User: The target is the chloroplast ATP synthase epsilon chain from Cryptophyceae: MALHINIIAPDRTVWDANAEEVILPSSTGQLGILRGHAPLLTALDIGVMRVRIEKDWTPIVLMGGFAEVENDELTILVNGAEEGSKINKDEAEKELEEMTMRFNEATSSKERIQATQNLRKARARVQAASA
My starting design is an 80-residue minibinder: RRRWRVGEEYTPEETKDVAAKMRRIYRALAREFGLDEDLINNVPDEPEPLMAFYMRQIPKIARREREQARREGRGGRRRR

Structure prediction before any mutation:
């Protein structure tokens, strides 16, 4: 039996499929999930989720959210998600340069926090767009 | 036929199913991390308001989860 994955955004399901392995960007670090995993609830950081079907890994950018594992079902609630194959690499790289510049220019604590989140998003999008 | 797919927008029935699933998961999170289960009762029963509610809860849940992991793991030492 495989792990059943359902990624839910407010306006659509991003992914509904079976997989052999998933790596999640948990708030506590990278979290690997295989069939038979114990029940789990975790918050997700902005980052790249990776899903293995047979030998192929599929990267998916998650914009923060939550994951629940139970009975070989993985439910992911996210504010947004992007498939790596649908990300325009040139646009993502340009955004990364812009967010890096804003991060380097940030001076207040509030500006640094916001710039860090934007930078994480831009990095994740470049990473997912790059096979 | 179980593979990656990009879904179209929800049907009205899918919208209700998604909202119900979101409510069930929030209640599970609230029980796990000591949040008020009833707060979600005041949220409109639609995916967008429910997701906005979730996003407001994330910082508190993540903090409690990291604190729990620290107690169970390496007792307050962190690497950067």
Where does it sit?

Expert: Two binder helices and an N-terminal loop cover a site made mostly of strands, where target I8, P10, L41, F66 and L77 offer a hydrophobic surface. Every structure and binding effect here is computed rather than measured. Mutations are always in the binder, and each variant is compared with the reference, the best design so far.

User: In helix 1, I25 contacts target E68 and L77, and A28 grazes L41. Before I order I25V with A28I, does the pair hurt binding?

Expert: Yes, predicted binding suffers. V25 meets target F66 and I28 rests against L41, but binder L29 and I58 lose target F66, and binder Y54 loses L77. The redistributed bulk probably unsettles the helices, despite new N-terminal contacts.

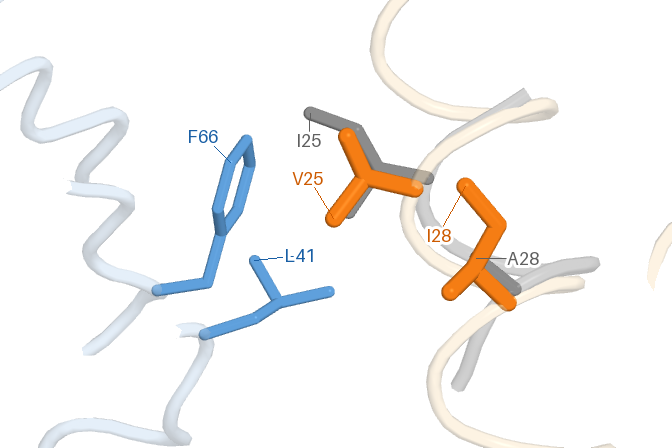
I25V and A28I near target L41 and F66, with old side chains gray, new ones orange and target residues blue. In every panel, a dashed line is a polar contact in that particular model; the text follows the consensus of the predictions, so the two can differ.

User: Loop residue E9 brushes target D11 and R12. How does E9D affect the bound state?

Expert: It is essentially unaltered in the prediction. D9 lies near the like charge of target D11, apparently at little cost.

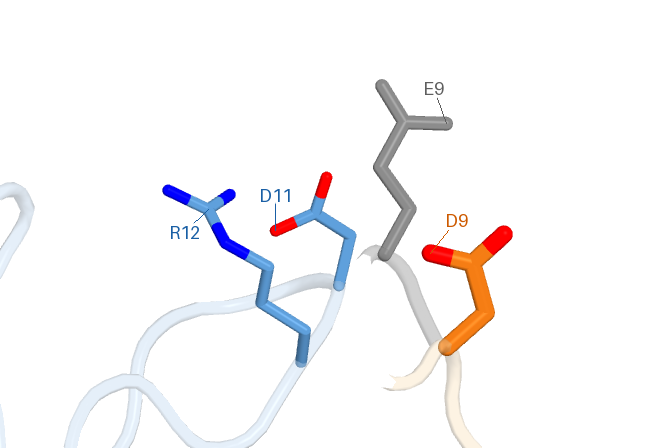
E9D beside target D11 and R12.

User: K21 in helix 1 touches target I8, while M51 in helix 3 contacts P10, L77, V78 and N79. Would K21S with M51Y be worth keeping?

Expert: No, predicted binding declines sharply, and the binder cannot be placed reliably. Tyrosine may crowd methionine's niche, or serine may offer too little surface; neither can be blamed alone.

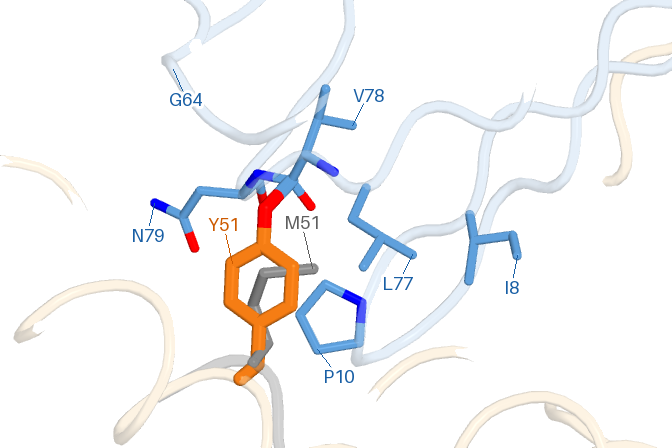
M51Y among target I8, P10, L77, V78 and N79.

User: In helix 3, M55 touches target N79, and E65 hydrogen-bonds to S27, T42 and the A43 backbone. Does M55N with E65Q hurt?

Expert: No, the pair is predicted to be essentially neutral. N55 hydrogen-bonds to target N79 and Q65 retains glutamate's partners, so the amides seem adequate substitutes.

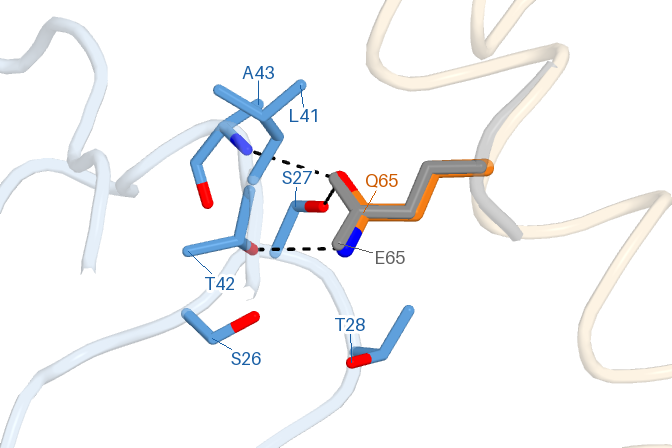
E65Q with target S27, T28, T42 and A43.

User: Loop residue R5 skims target V14 and D16. How would you characterise the impact of R5Y?

Expert: The modelled complex is about as stable. Y5 leans on target T13, and binder E48 reaches P10, contacts that are probably too peripheral to matter.

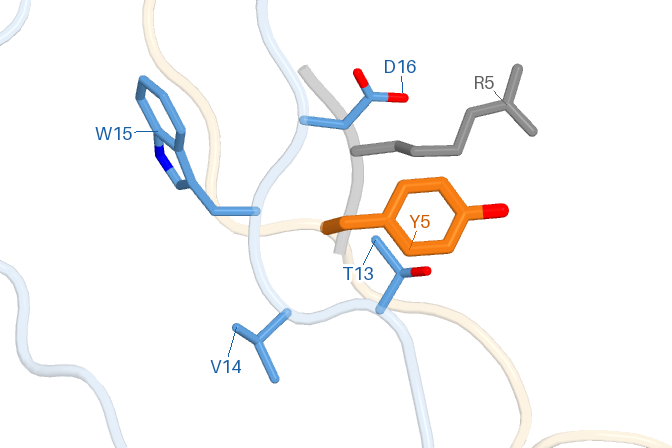
R5Y alongside target T13 through D16.

User: G7 in the loop grazes target R12, and R66 in helix 3 grazes S27 and T28. Is G7N with R66L worth adopting?

Expert: Not especially; computed binding barely changes. Both sit more snugly against those partners, and the loop gains backbone hydrogen bonds to target T13 and D16. Contacts lost by binder W4 and Y10 may offset this.

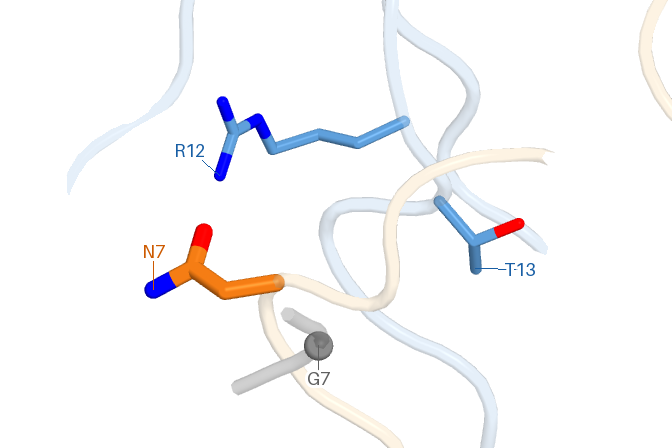
G7N next to target R12 and T13.

User: I58 in helix 3 lies against target G65 and F66. Before I order I58H, does it hurt binding?

Expert: No, it is predicted to help greatly, and this variant becomes the reference. H58 keeps both contacts and hydrogen-bonds to the backbone of target L44 and G65. Its ring likely preserves the packing while satisfying polar groups that isoleucine's hydrocarbon cannot.

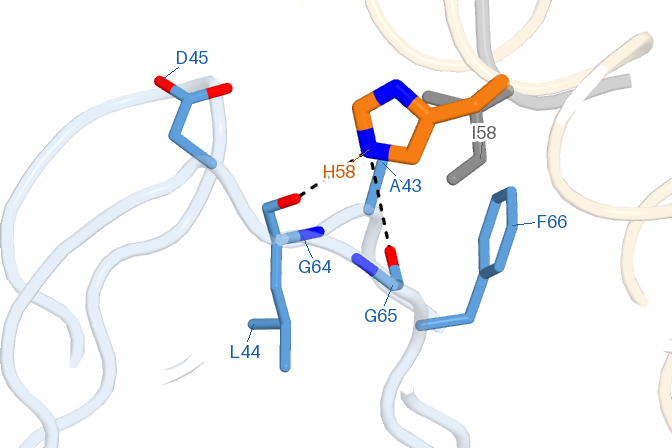
I58H with target L44, G65 and F66.

User: E9 still only brushes target D11 and R12. What does E9P do to the bound state?

Expert: It is stabilised in the prediction, so E9P joins the reference. P9 touches those residues just as lightly, while binder M51 gains target A9 and M55 gains V78. Local contacts don't explain the improvement; proline restricts backbone rotation and may hold the loop in a useful shape.

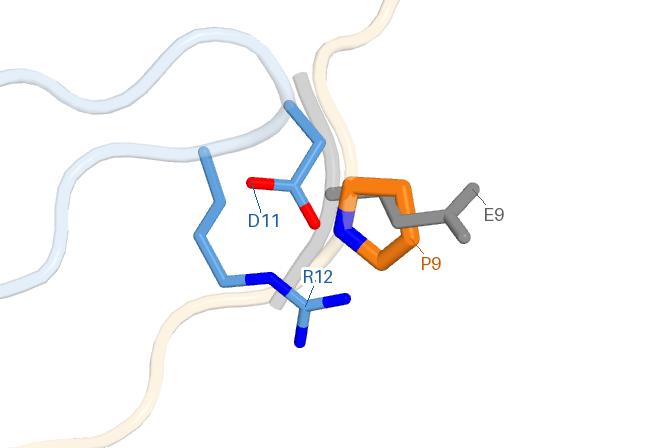
E9P beside target D11 and R12.

User: E48 in helix 3 rests on target P10. Would E48Q be worth keeping?

Expert: Not especially; predicted binding hardly moves. Q48 keeps that contact, which probably needs no charge, while binder R24 loses a salt bridge to target E70.

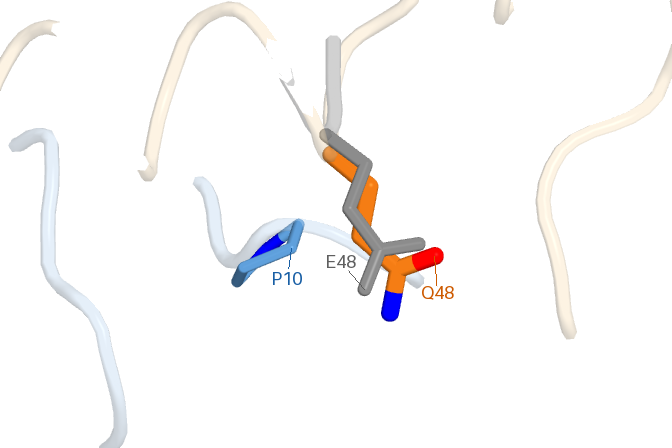
E48Q beside target P10.

User: R78, in the C-terminal tail, has no lasting target contact. Does R78G hurt?

Expert: No, it is expected to be neutral. G78 is equally unengaged, which likely explains this, and binder M51 merely trades target A9 for N79.

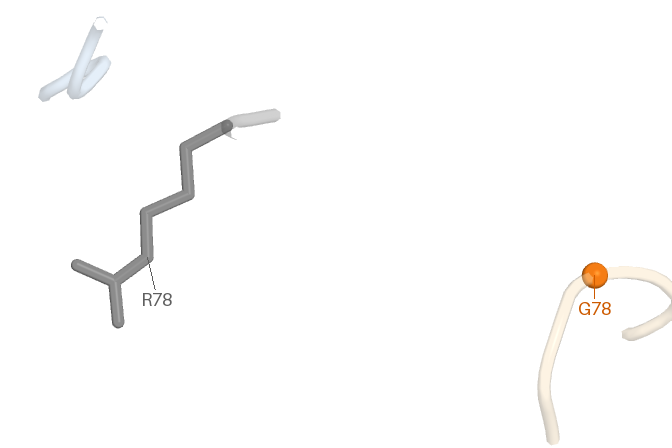
R78G, with no target residue near enough to draw.

User: Loop residue R3 skims target A17. How does R3Y affect the bound state?

Expert: Its computed stability is much the same. Y3 only grazes target D16, so the ring seems to find little to cover. Binder R24 again loses its bridge to target E70.

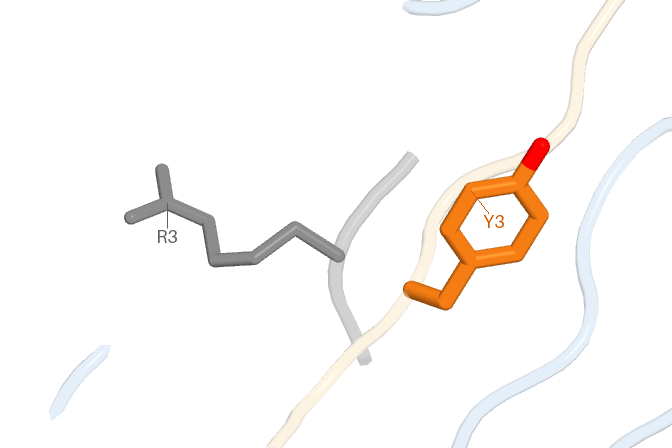
R3Y, with no target residue in drawing range.

User: Loop residue W4 contacts target W15 and E83, while tail residue R77 has no steady partner. Is W4Y with R77V worth adopting?

Expert: Not especially; predicted binding barely changes. Y4 brushes target N6, T13 and D16, and V77 stays free. Binder V6 takes over target W15, perhaps compensating for the smaller ring.

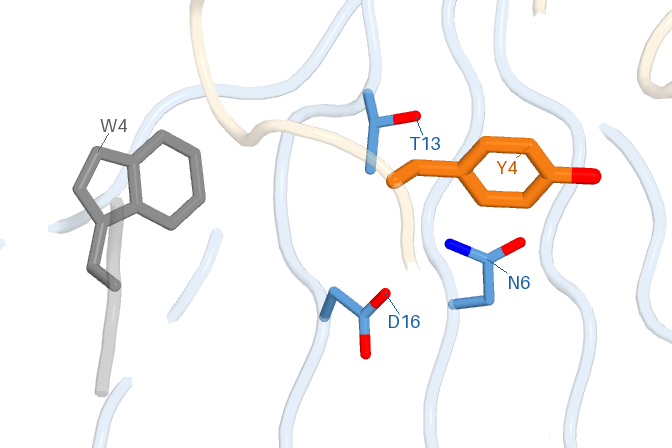
W4Y near target N6, T13 and D16.

User: Tail residues G75 and R78 make no steady target contact. Before I order G75H with R78S, does the pair hurt?

Expert: No, it is modelled as neutral. A few contacts shift elsewhere, but neither new residue engages the target, suggesting the tail contributes little.

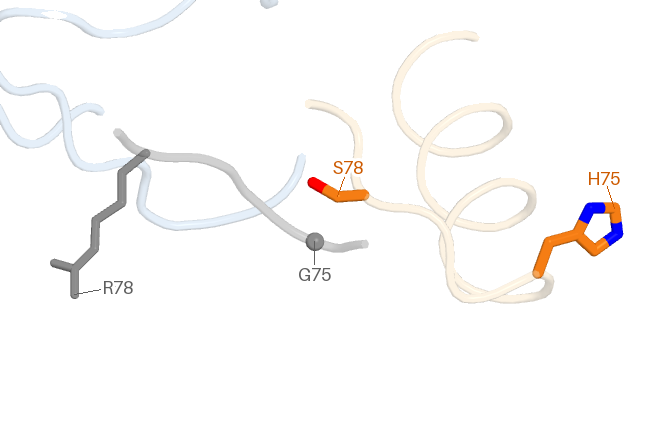
G75H and R78S, with no target residue close enough to show.

User: E65 hydrogen-bonds to target S27, T42 and the A43 backbone. How would you characterise E65Q alone?

Expert: The predicted bound state is about as stable. Q65 loses the bond to target S27 but keeps the others, so the charge appears dispensable.

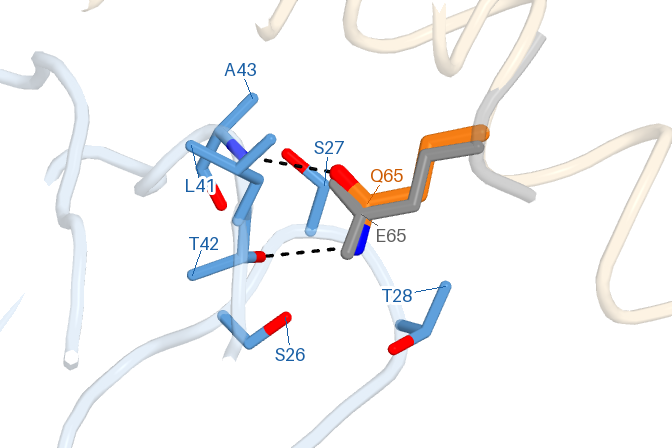
E65Q among target S27, T28, T42 and A43.

User: Tail residue R79 lacks a steady target partner. Would R79K be worth keeping?

Expert: Not especially; expected binding stays level. Despite small rearrangements elsewhere, K79 remains unengaged, so swapping positive side chains probably matters little.

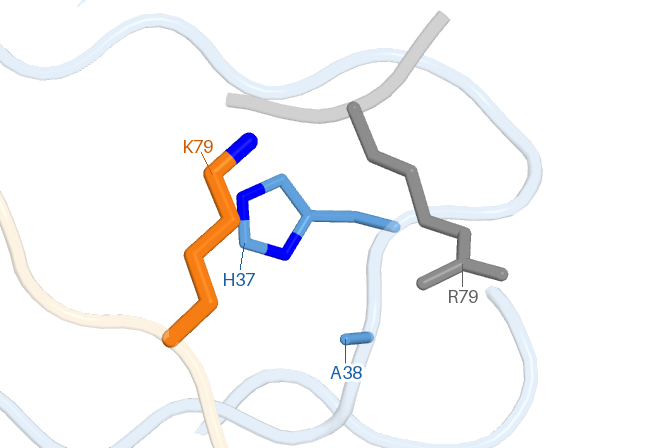
R79K with target H37 and A38.

User: Loop residue Y10 lies along target P10, D11 and R12, hydrogen-bonding to the A9 and R12 backbone. Does Y10F hurt?

Expert: No, the prediction is essentially neutral. F10 loses the hydroxyl's bonds but keeps a backbone bond to target D11 and adds contact with I8 and T13. Broader packing may repay the loss.

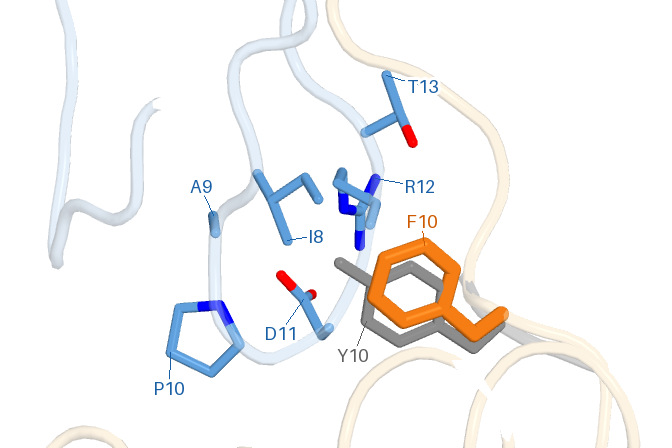
Y10F against target I8 through T13.

User: K21 now grazes target N6, I8 and T75, while Y54 in helix 3 contacts F66 and L77. What does K21L with Y54M do to the bound state?

Expert: The modelled bound state is stabilised, and both enter the reference. L21 settles against target T75, and M54 retains F66 and L77. Binder W4 gains target N6 and I8, and binder R3 forms a salt bridge with D16, though a few contacts lapse elsewhere. Leucine may suit partial burial better than charged lysine, and flexible methionine may fit more easily, but their contributions cannot be separated.

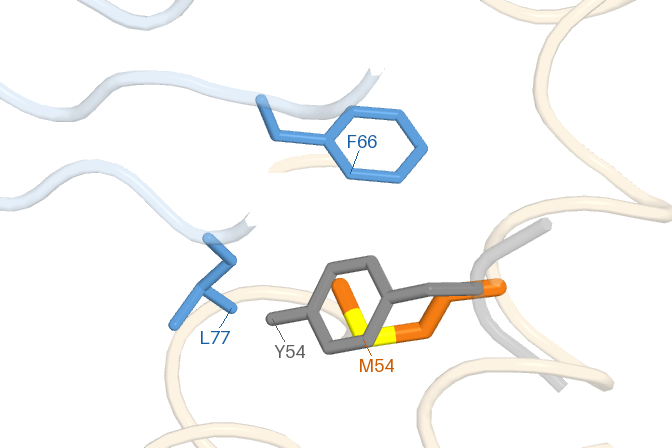
Y54M against target F66 and L77.

User: E48 still touches target P10. Is E48Q worth adopting on this reference?

Expert: Not especially; predicted binding barely changes. Q48 preserves the contact, again suggesting that charge is unimportant there.

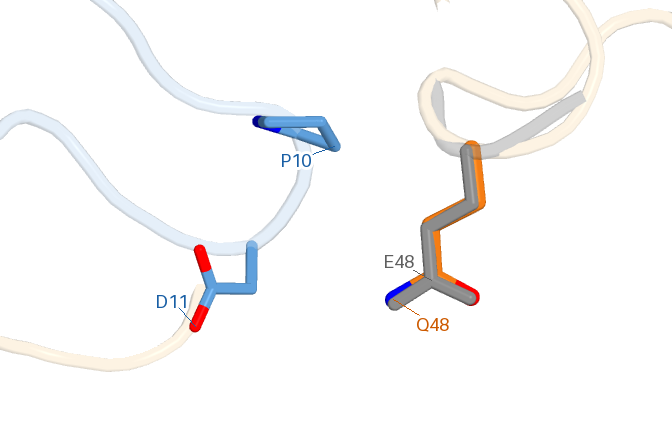
E48Q near target P10 and D11.

User: Which design is best overall?

Expert: The one carrying E9P, K21L, Y54M and I58H, predicted to bind far better than the start, with a confidently modelled interface: RRRWRVGEPYTPEETKDVAALMRRIYRALAREFGLDEDLINNVPDEPEPLMAFMMRQHPKIARREREQARREGRGGRRRR

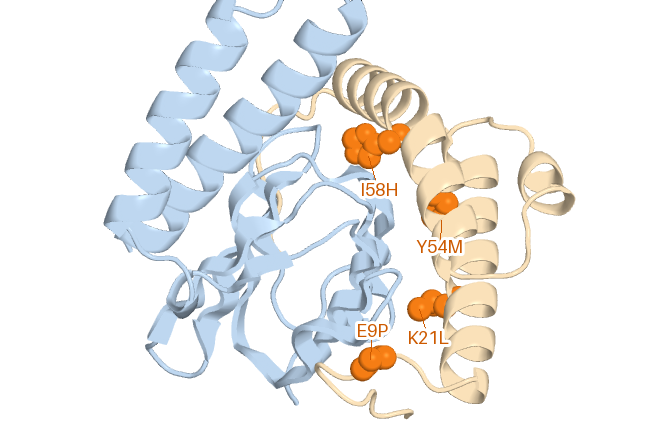
The whole final complex, with the target pale blue, the binder pale orange and side chains that differ from the start as orange spheres.

User: What does this target want from a binder?

Expert: The predictions favor a hydrophobic face, with binder V18, M22, I25, L29, M51, M54 and I61 covering target I8, P10, L41, F66 and L77. The clearest preference is histidine at binder position 58, which both contacts target F66 and hydrogen-bonds to the nearby backbone. They also favor proline at 9, and leucine at 21 together with methionine at 54. Position 10 accepts tyrosine or phenylalanine against the turn at target P10, and 65 accepts glutamate or glutamine for hydrogen bonding to target T42 and A43.

They disfavor reshaping the hydrophobic face through I25V with A28I or, especially, K21S with M51Y. Mutations in the tail or at position 48 bring little predicted change.